# Substitutions in a Nanobody Against a Hyphomicrobiales Toxin

The target is a toxin protein from Hyphomicrobiales, and the binder is a nanobody.

Target sequence: MDIRWSDEKNDLLKLKFGFGFERIIIALSDGKLLSDRHHVNEERYPHQRQLIIEIEAYAFVVPYVETEDGIFLKTFFPSRKATRDYLKGEAP

Starting nanobody sequence: QVQLVESGGGLVQAGGSLRLSCVVSGSTFSRKLVGWYRQAPGKQRELVAAIFVTVPFNYVDSVKGRFTISKDNAKKTVYLQMNSLKPEDTADYFCNLVLNLLRKNGVWGQGTQVTVSS

Structure prediction before any mutation:
């Protein structure tokens, strides 16, 4: 399974957050995957999934799609709801 | 079939250097996570360092500043440059290619032994 992303998007994320998708890979390798779930709007985005990743005690949502060779990471953002749901013991 | 072959181990004096190689065949390589692990007698296997694309990370504290992980995509090879070797670096060294990072499954090599004498 290859892991890919848009280099242009990664540059924008680095400007916004100070890190890019490489930090997501590090978190995955560290066992910080909290969930791999369908997109919350399955009707609009039936083929998108979300990784929920812990970075420094905060949850990030990473929308992605499957490809023939692996996965394509679309973006990431921090989530107060996911932090509450997955890191403070309130997740399903 | 995916195969990993480690090489470059041996007996070396403390303070010396070795370079380990891990050659990958039967899989795409450049966009996969590779790690070097080691296992000393009677101990659990531990991660030494990992690399994804061009980014090395997760060096175990005891090797920081002494070991460097790198890769050559054309040769499908991951290297571990080990400098300033200590007797406590004595272990069997293994590489691991992660086939699916979300499922934590991968392929192990058979290992290469490093023995550091005082």
């Amino acid at each position: 399974m290859d892991i890919r992303w848009s280099d242009e998007k990664n540059d924008l994320l680095k400007l916004k957050f100070g890190f890019g998708f490489e930090r997501i890979i590090i978190a995955l390798s560290d066992g910080k995957l909290l969930s791999d779930r369908h997109h919350v709007n399955e009707e609009r985005y039936p083929h998108q999934r979300q990784l929920i990743i812990e970075i420094e005690a905060y949850a990030f949502v990473v929308p992605y799609v499957e490809t023939e060779d692996g996965i394509f990471l679309k973006t990431f953002f921090p989530s107060r709801k996911a932090t509450r749901d997955y890191l403070k013991g309130e997740a399903p | 079939q995916v195969q990993l072959v480690e090489s470059g181990g041996g007996l070396v004096q403390a303070g010396g250097s070795l370079r380990l190689s891990c050659v990958v065949s039967g899989s795409t390589f450049s966009r996969k996570l590779v790690g070097w692990y080691r296992q000393a007698p009677g101990k659990q296997r531990e991660l030494v360092a990992a690399i994804f694309v061009t980014v090395p990370f997760n060096y175990v504290d005891s090797v920081k500043g002494r070991f460097t992980i790198s890769k050559d995509n054309a040769k499908k090879t991951v290297y571990l440059q080990m400098n300033s070797l200590k007797p406590e670096d004595t272990a069997d060294y293994f590489c691991n290619l992660v086939l699916n990072l979300l499922r934590k499954n991968g392929v192990w090599g058979q290992g290469t032994q490093v023995t550091v004498s005082s």

Both the structures and the outcomes below are computed, not measured: they come from a model's own judgement of the interface. Residues are numbered sequentially along each chain.

## V98M

The running best is, for now, the starting design. The first mutant replaces Val98, in the nanobody's CDR3 loop, with methionine. Val98 has no steady contact with the target, although its neighbours in the loop do. The substitution exchanges a compact, branched side chain for a longer, more flexible one.

V98M is predicted to be strongly damaging, and the starting design remains the running best. The model no longer settles on a reliable placement for the mutant. With no contact at this position to lose, the interface does not explain the result directly. One inference is that the longer side chain disturbs the shape of CDR3, and with it the neighbours that do reach the target.

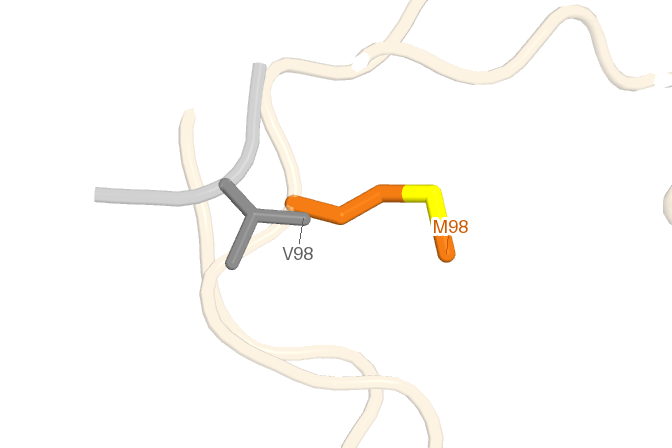
V98M in close-up, with the old side chain in gray and the new one in orange, laid onto the earlier design's pose; no target residue is close enough to be drawn. Dashes in these pictures mark polar contacts in a single prediction; a bond that most other predictions lack is treated as absent in the text.

## L101G

Leu101 is also in CDR3, but it meets the target directly. Its side chain rests against the target's Ile3, Ile25 and Leu28, a greasy patch that suits a greasy residue. L101G removes that side chain entirely.

The mutant is predicted to be strongly damaging against the running best, which is unchanged. No dependable pose emerges, so there are no new contacts to read. The likely reason is the loss of nonpolar contact: glycine has no side chain to cover the three hydrophobic target residues.

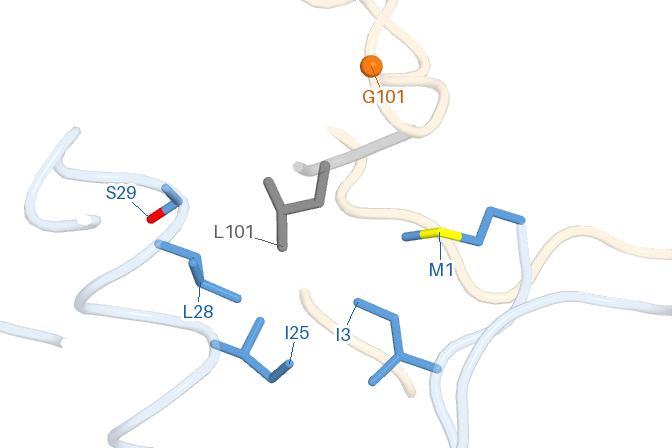
L101G in close-up, laid onto the earlier design's pose, with the target's Met1, Ile3, Ile25, Leu28 and Ser29.

## T28M

Thr28 sits in CDR1, where it forms a hydrogen bond with the target's Asp2. T28M puts a longer, mostly nonpolar side chain in place of a small one that carries a hydroxyl group.

This substitution is predicted to be highly damaging, and the starting design is kept. The model loses confidence in how the mutant docks. A plausible inference is that methionine, lacking the hydroxyl, is a poor partner for a charged aspartate.

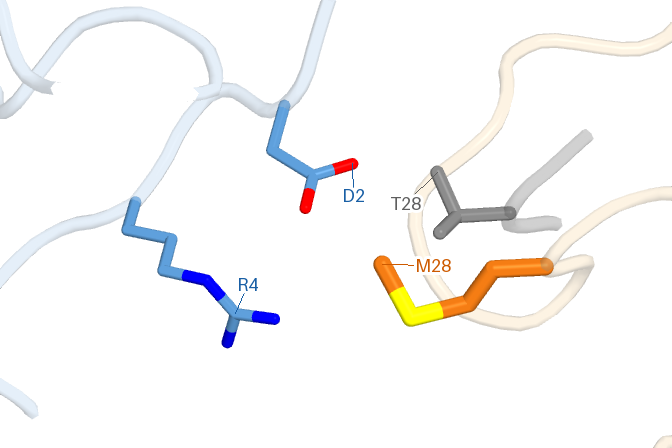
T28M in close-up, with the target's Asp2 and Arg4.

## K104R

Lys104 lies toward the end of CDR3 and makes only marginal contact with the target's Gly31. K104R keeps the positive charge but ends the side chain in a broader, flatter group.

The mutant is predicted to be advantageous and becomes the running best, so Arg104 is carried forward. In the computed pose, Arg104 lies firmly against Gly31. The gain probably reflects the larger contact surface of arginine, since the charge is the same in both residues.

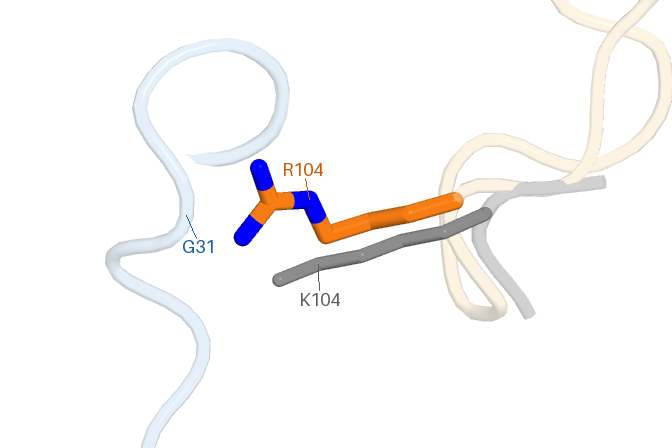
K104R in close-up, with the target's Gly31.

## L33F

Leu33, in CDR1, sits at the edge of the interface, only just within reach of the target's Ser29. L33F, made on the background that now contains Arg104, introduces a bulkier aromatic ring.

Against the running best, the change is predicted to be severely damaging, and Leu33 stays. The mutant has no pose the model trusts. Size is the likeliest difficulty: the ring may need more room than this position offers.

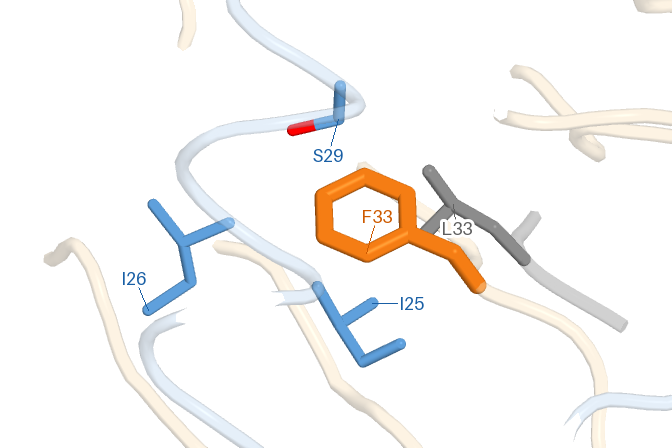
L33F in close-up, with the target's Ile25, Ile26 and Ser29.

## N100D

Asn100 is in CDR3, next to Leu101, and lies against the target's Met1. N100D barely alters the size of the side chain, but it replaces a neutral amide with a negatively charged carboxylate.

The prediction is that this mutant is damaging, though less drastically than L33F, and the running best does not change. Asp100 still lies against Met1, so the listed contacts do not account for the decline. The added charge is the obvious difference, and it may simply be less comfortable beside a largely nonpolar methionine side chain.

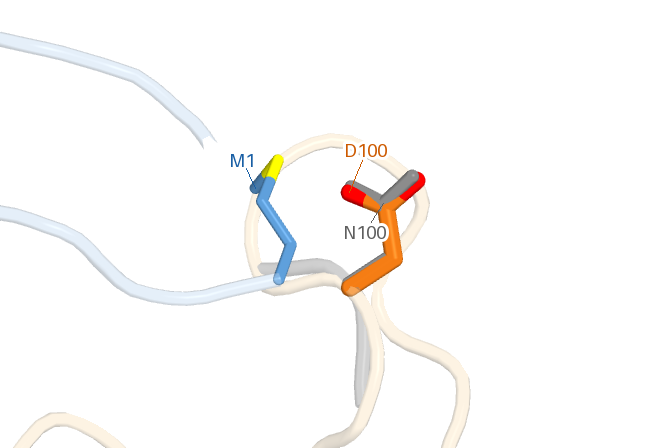
N100D in close-up, with the target's Met1.

## K32R

Lys32, in CDR1, does two jobs: it lies along the target's Met1 and forms a salt bridge with Asp2. K32R preserves the positive charge while changing the shape of the group that carries it.

This substitution is predicted to be damaging, so Lys32 is retained. Arg32 keeps both the Met1 contact and the salt bridge, but the neighbouring Arg31 loses its contact with Asp2. A reasonable inference is that the bulkier Arg32 crowds Arg31 away from the aspartate they share.

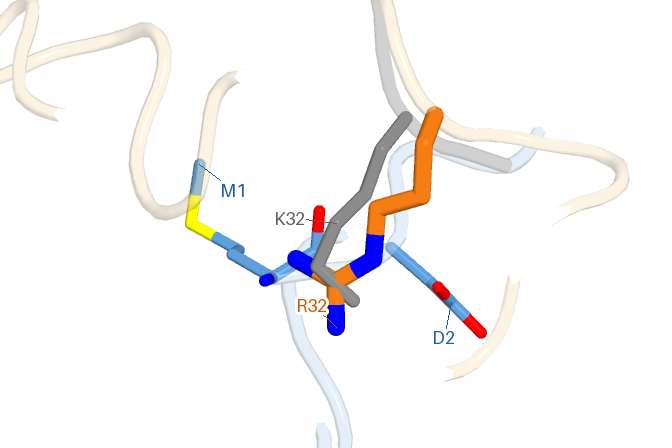
K32R in close-up, with the target's Met1 and Asp2.

## R31D

Arg31 is a busy CDR1 residue. It lies against the target's Asp2 and Arg4, and its backbone and its side chain each hydrogen-bond to the backbone of Ile3. Its one awkward feature is the nearby positive charge of Arg4. R31D shortens the side chain and reverses its charge.

The mutant is predicted to be strongly damaging, and the running best keeps Arg31. The model cannot place it with confidence. Although a negative charge might suit Arg4, it would also sit near the negative Asp2, and that repulsion is one likely cost.

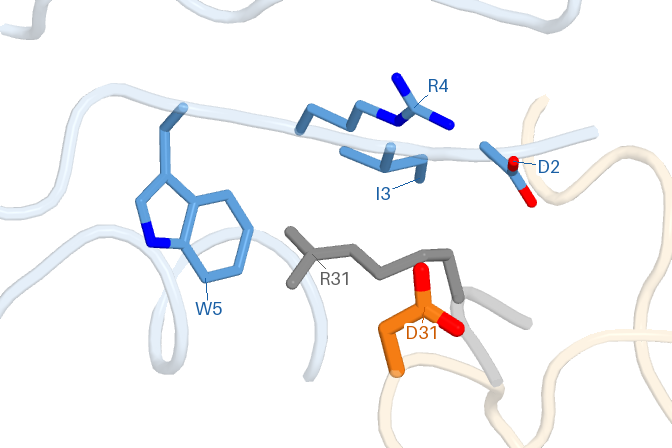
R31D in close-up, with the target's Asp2, Ile3, Arg4 and Trp5.

## L101M

This mutant returns to Leu101. In the running best, that side chain covers the target's Ser29 as well as Ile3, Ile25 and Leu28. L101M is a milder change than the earlier glycine, exchanging one nonpolar side chain for another that is more flexible and unbranched.

Even so, it is predicted to be severely damaging, and Leu101 remains. Met101 still touches Ile3, Ile25 and Leu28 but not Ser29, and Arg104 loses its contact with Gly31. These losses point in the right direction but seem modest beside so large a drop. The inference is that leucine's compact shape fits here better than methionine's.

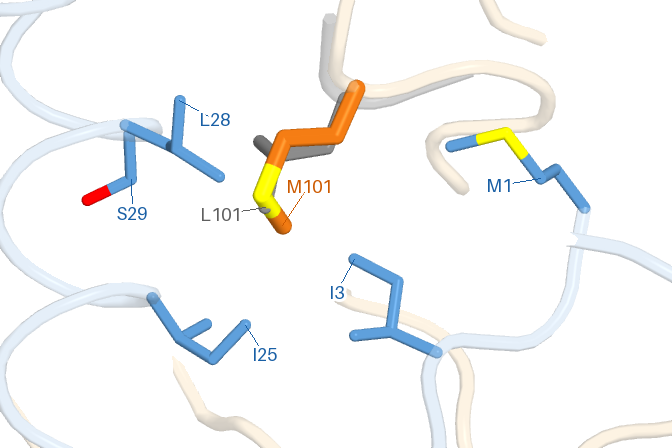
L101M in close-up, with the target's Met1, Ile3, Ile25, Leu28 and Ser29.

## F52L

Phe52, in CDR2, places its aromatic ring among the target's Ile3, Trp5 and Ile25. F52L keeps the position nonpolar but replaces the flat ring with a smaller, branched side chain.

Compared with the running best, the mutant is predicted to be highly damaging, and Phe52 is kept. It yields no convincing pose. Leucine is hydrophobic too, so greasiness alone appears insufficient; the lost breadth of the ring is the probable cause.

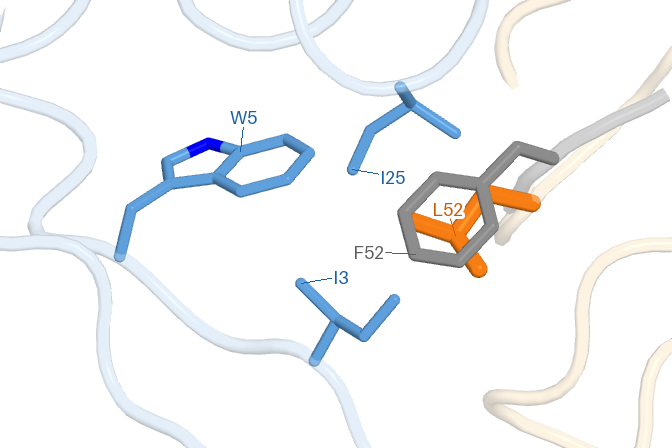
F52L in close-up, with the target's Ile3, Trp5 and Ile25.

## K32L

At Lys32, which contacts the target's Met1 and pairs with Asp2, K32L substitutes a nonpolar side chain with no charge.

The substitution is predicted to be strongly damaging, leaving Lys32 in the running best. The model's placement of the mutant is unreliable. Leucine could in principle still touch Met1, but it cannot form a salt bridge with Asp2, which is the likeliest loss.

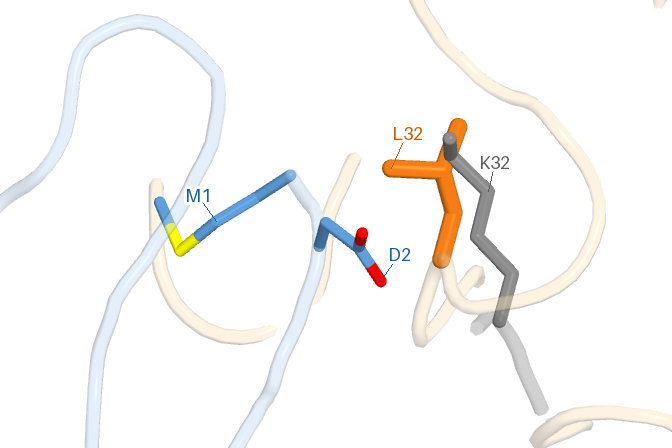
K32L in close-up, with the target's Met1 and Asp2.

## R31K

R31K is the gentlest exchange in charge terms at Arg31, the residue that touches the target's Asp2 and Arg4 and bonds to the backbone of Ile3. The positive charge stays, while the broad end group of arginine becomes a single amine.

The mutant is nevertheless predicted to be severely damaging, and Arg31 holds its place. Again, the model finds no pose it can support. Positive charge is evidently not enough in these predictions; arginine's larger polar end group probably matters too.

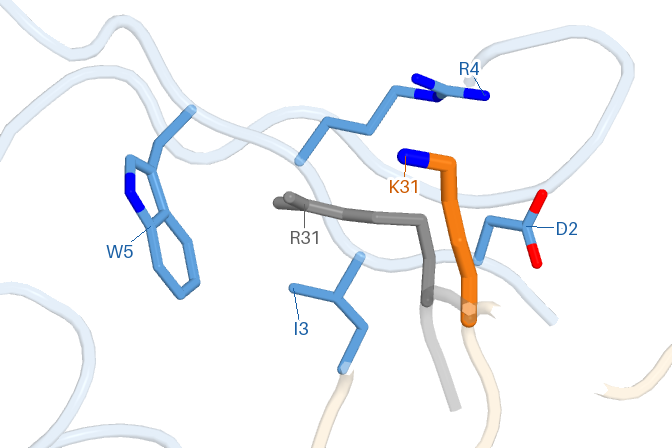
R31K in close-up, with the target's Asp2, Ile3, Arg4 and Trp5.

## K32G

K32G removes the whole side chain that lies along the target's Met1 and reaches Asp2.

It is predicted to be strongly damaging, and the running best is unaltered. The mutant's docking is left unresolved. Glycine offers neither the charge for Asp2 nor the bulk for Met1, so the loss of both contacts is a natural inference.

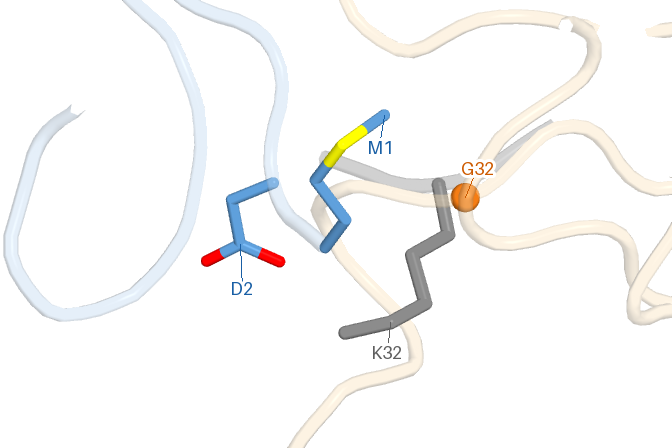
K32G in close-up, laid onto the earlier design's pose, with the target's Met1 and Asp2.

## R31P

R31P replaces Arg31 and its contacts with the target's Asp2, Ile3 and Arg4 with a short, nonpolar residue whose ring also restricts the backbone.

The prediction is strongly damaging, so Arg31 stays. The mutant has no trustworthy pose. Proline cannot reproduce the arginine side chain's hydrogen bond to Ile3, and its rigidity may also disturb a stretch of CDR1 whose backbone takes part in binding.

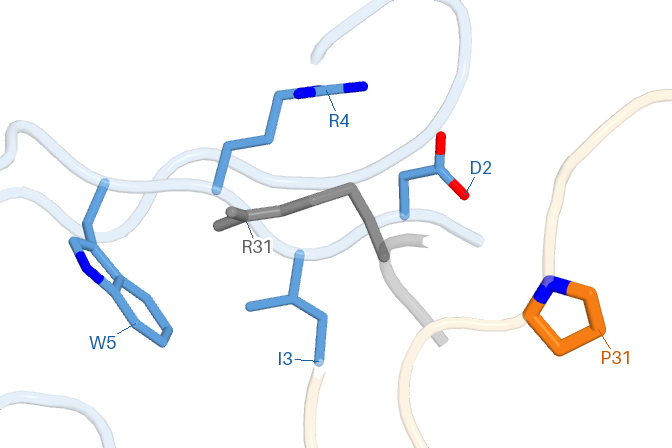
R31P in close-up, laid onto the earlier design's pose, with the target's Asp2, Ile3, Arg4 and Trp5.

## L33V

L33V revisits the edge position in CDR1 where Leu33 comes only just within reach of the target's Ser29. Valine is nonpolar, like leucine, but slightly smaller.

This mutant is predicted to be advantageous and becomes the running best, now carrying Val33 together with Arg104. Val33 makes light contact with Ile25 as well as Ser29. Such faint contacts explain little by themselves, but a smaller side chain may fit this edge more comfortably.

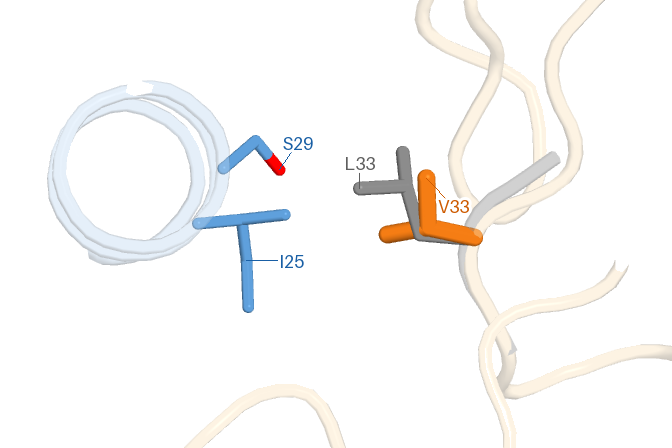
L33V in close-up, with the target's Ile25 and Ser29.

## T28Y

Thr28 still hydrogen-bonds to the target's Asp2 in the running best. T28Y retains a hydroxyl group but places it at the end of a large aromatic ring.

The substitution is predicted to be severely damaging, and Thr28 is kept. Tyr28 makes no steady contact with the target, and the disturbance spreads. Arg31 leaves Asp2, loses its backbone bond to Ile3 and moves onto Trp5, while Phe52 loses Ile3. Arg104 does gain a hydrogen bond to the backbone of Ser29, but this does not compensate. The ring's bulk is the likely cause.

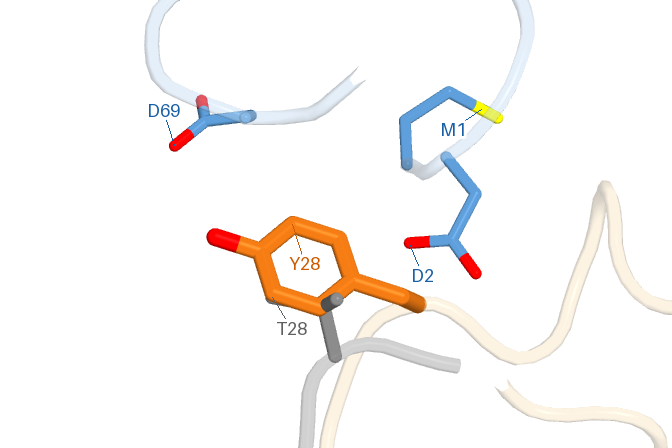
T28Y in close-up, with the target's Met1, Asp2 and Asp69.

## F52V

F52V tries a small, branched side chain where Phe52 covers the target's Ile3, Trp5 and Ile25.

It is predicted to be highly damaging relative to the running best, which keeps Phe52. Val52 touches Ile25 and Ile26 but gives up Ile3 and Trp5, although the neighbouring binder residue Val53 moves onto Trp5. The probable reason is that valine is too small to span the surface the aromatic ring covers.

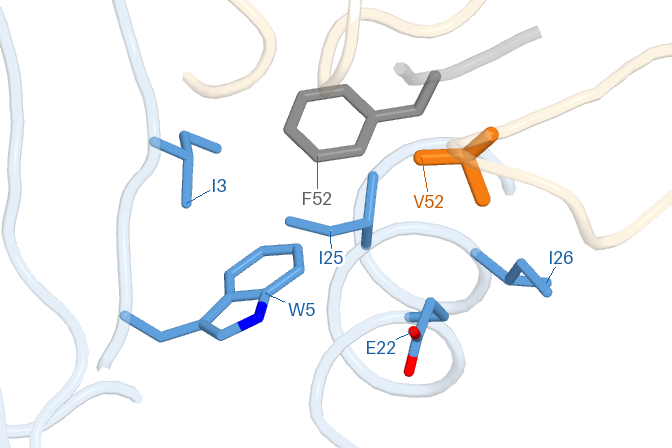
F52V in close-up, with the target's Ile3, Trp5, Glu22, Ile25 and Ile26.

## R31F

R31F replaces Arg31, with its contacts to the target's Asp2, Ile3 and Arg4, with a large, uncharged aromatic residue.

The mutant is predicted to be strongly damaging, and the running best stands. The model does not commit to a pose. Phenylalanine supplies bulk but neither positive charge nor a side chain able to hydrogen-bond with Ile3's backbone, which likely explains the failure.

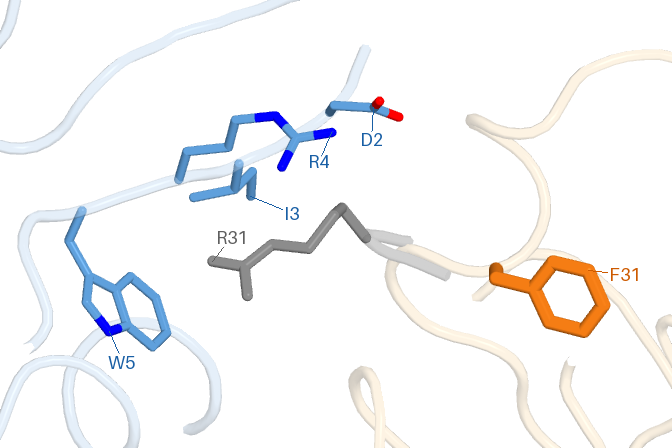
R31F in close-up, laid onto the earlier design's pose, with the target's Asp2, Ile3, Arg4 and Trp5.

## The final design

The overall best is the nanobody carrying K104R and L33V, predicted to be far better than the starting design.

Final nanobody sequence: QVQLVESGGGLVQAGGSLRLSCVVSGSTFSRKVVGWYRQAPGKQRELVAAIFVTVPFNYVDSVKGRFTISKDNAKKTVYLQMNSLKPEDTADYFCNLVLNLLRRNGVWGQGTQVTVSS

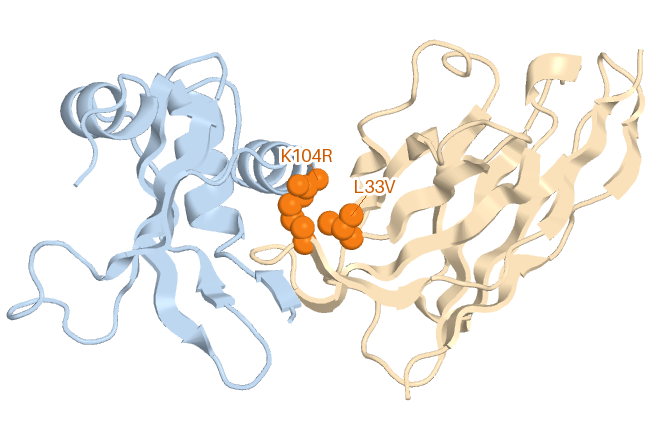
The whole final complex, with the target in pale blue, the binder in pale orange and the side chains that differ from the start shown as orange spheres.

## What this target wants from a binder

The predictions favor a binder that pairs a polar, positively charged CDR1 with nonpolar CDR2 and CDR3 contacts.

In CDR1, position 31 wants arginine specifically: lysine, aspartate, proline and phenylalanine all fare much worse. Position 32 wants lysine, which meets both Met1 and Asp2 of the target. Arginine is the least harmful replacement tried, while uncharged leucine and glycine do far more damage. Position 28 favors a small side chain with a hydroxyl, as both methionine and the bulky tyrosine fail. Position 33 favors modest size, with valine ahead of leucine and phenylalanine far behind.

In CDR2, position 52 calls for a broad aromatic side chain against Ile3, Trp5 and Ile25; leucine and valine do not replace it.

In CDR3, leucine at position 101 suits the patch around Ile3, Ile25 and Leu28, and even methionine is a poor substitute. Position 100 favors neutral asparagine over aspartate, and position 104 favors arginine over lysine beside Gly31. Position 98 prefers valine to methionine despite having no steady target contact, a reminder that a residue can matter without touching the target.

The main things to avoid are lost positive charge at positions 31 and 32, extra bulk at 28 and 33, and a reduced nonpolar surface at 52 and 101. Phe57, Asn58, Leu99 and Leu102 also contact the target in the final model, but no substitution tests them, so their importance remains open.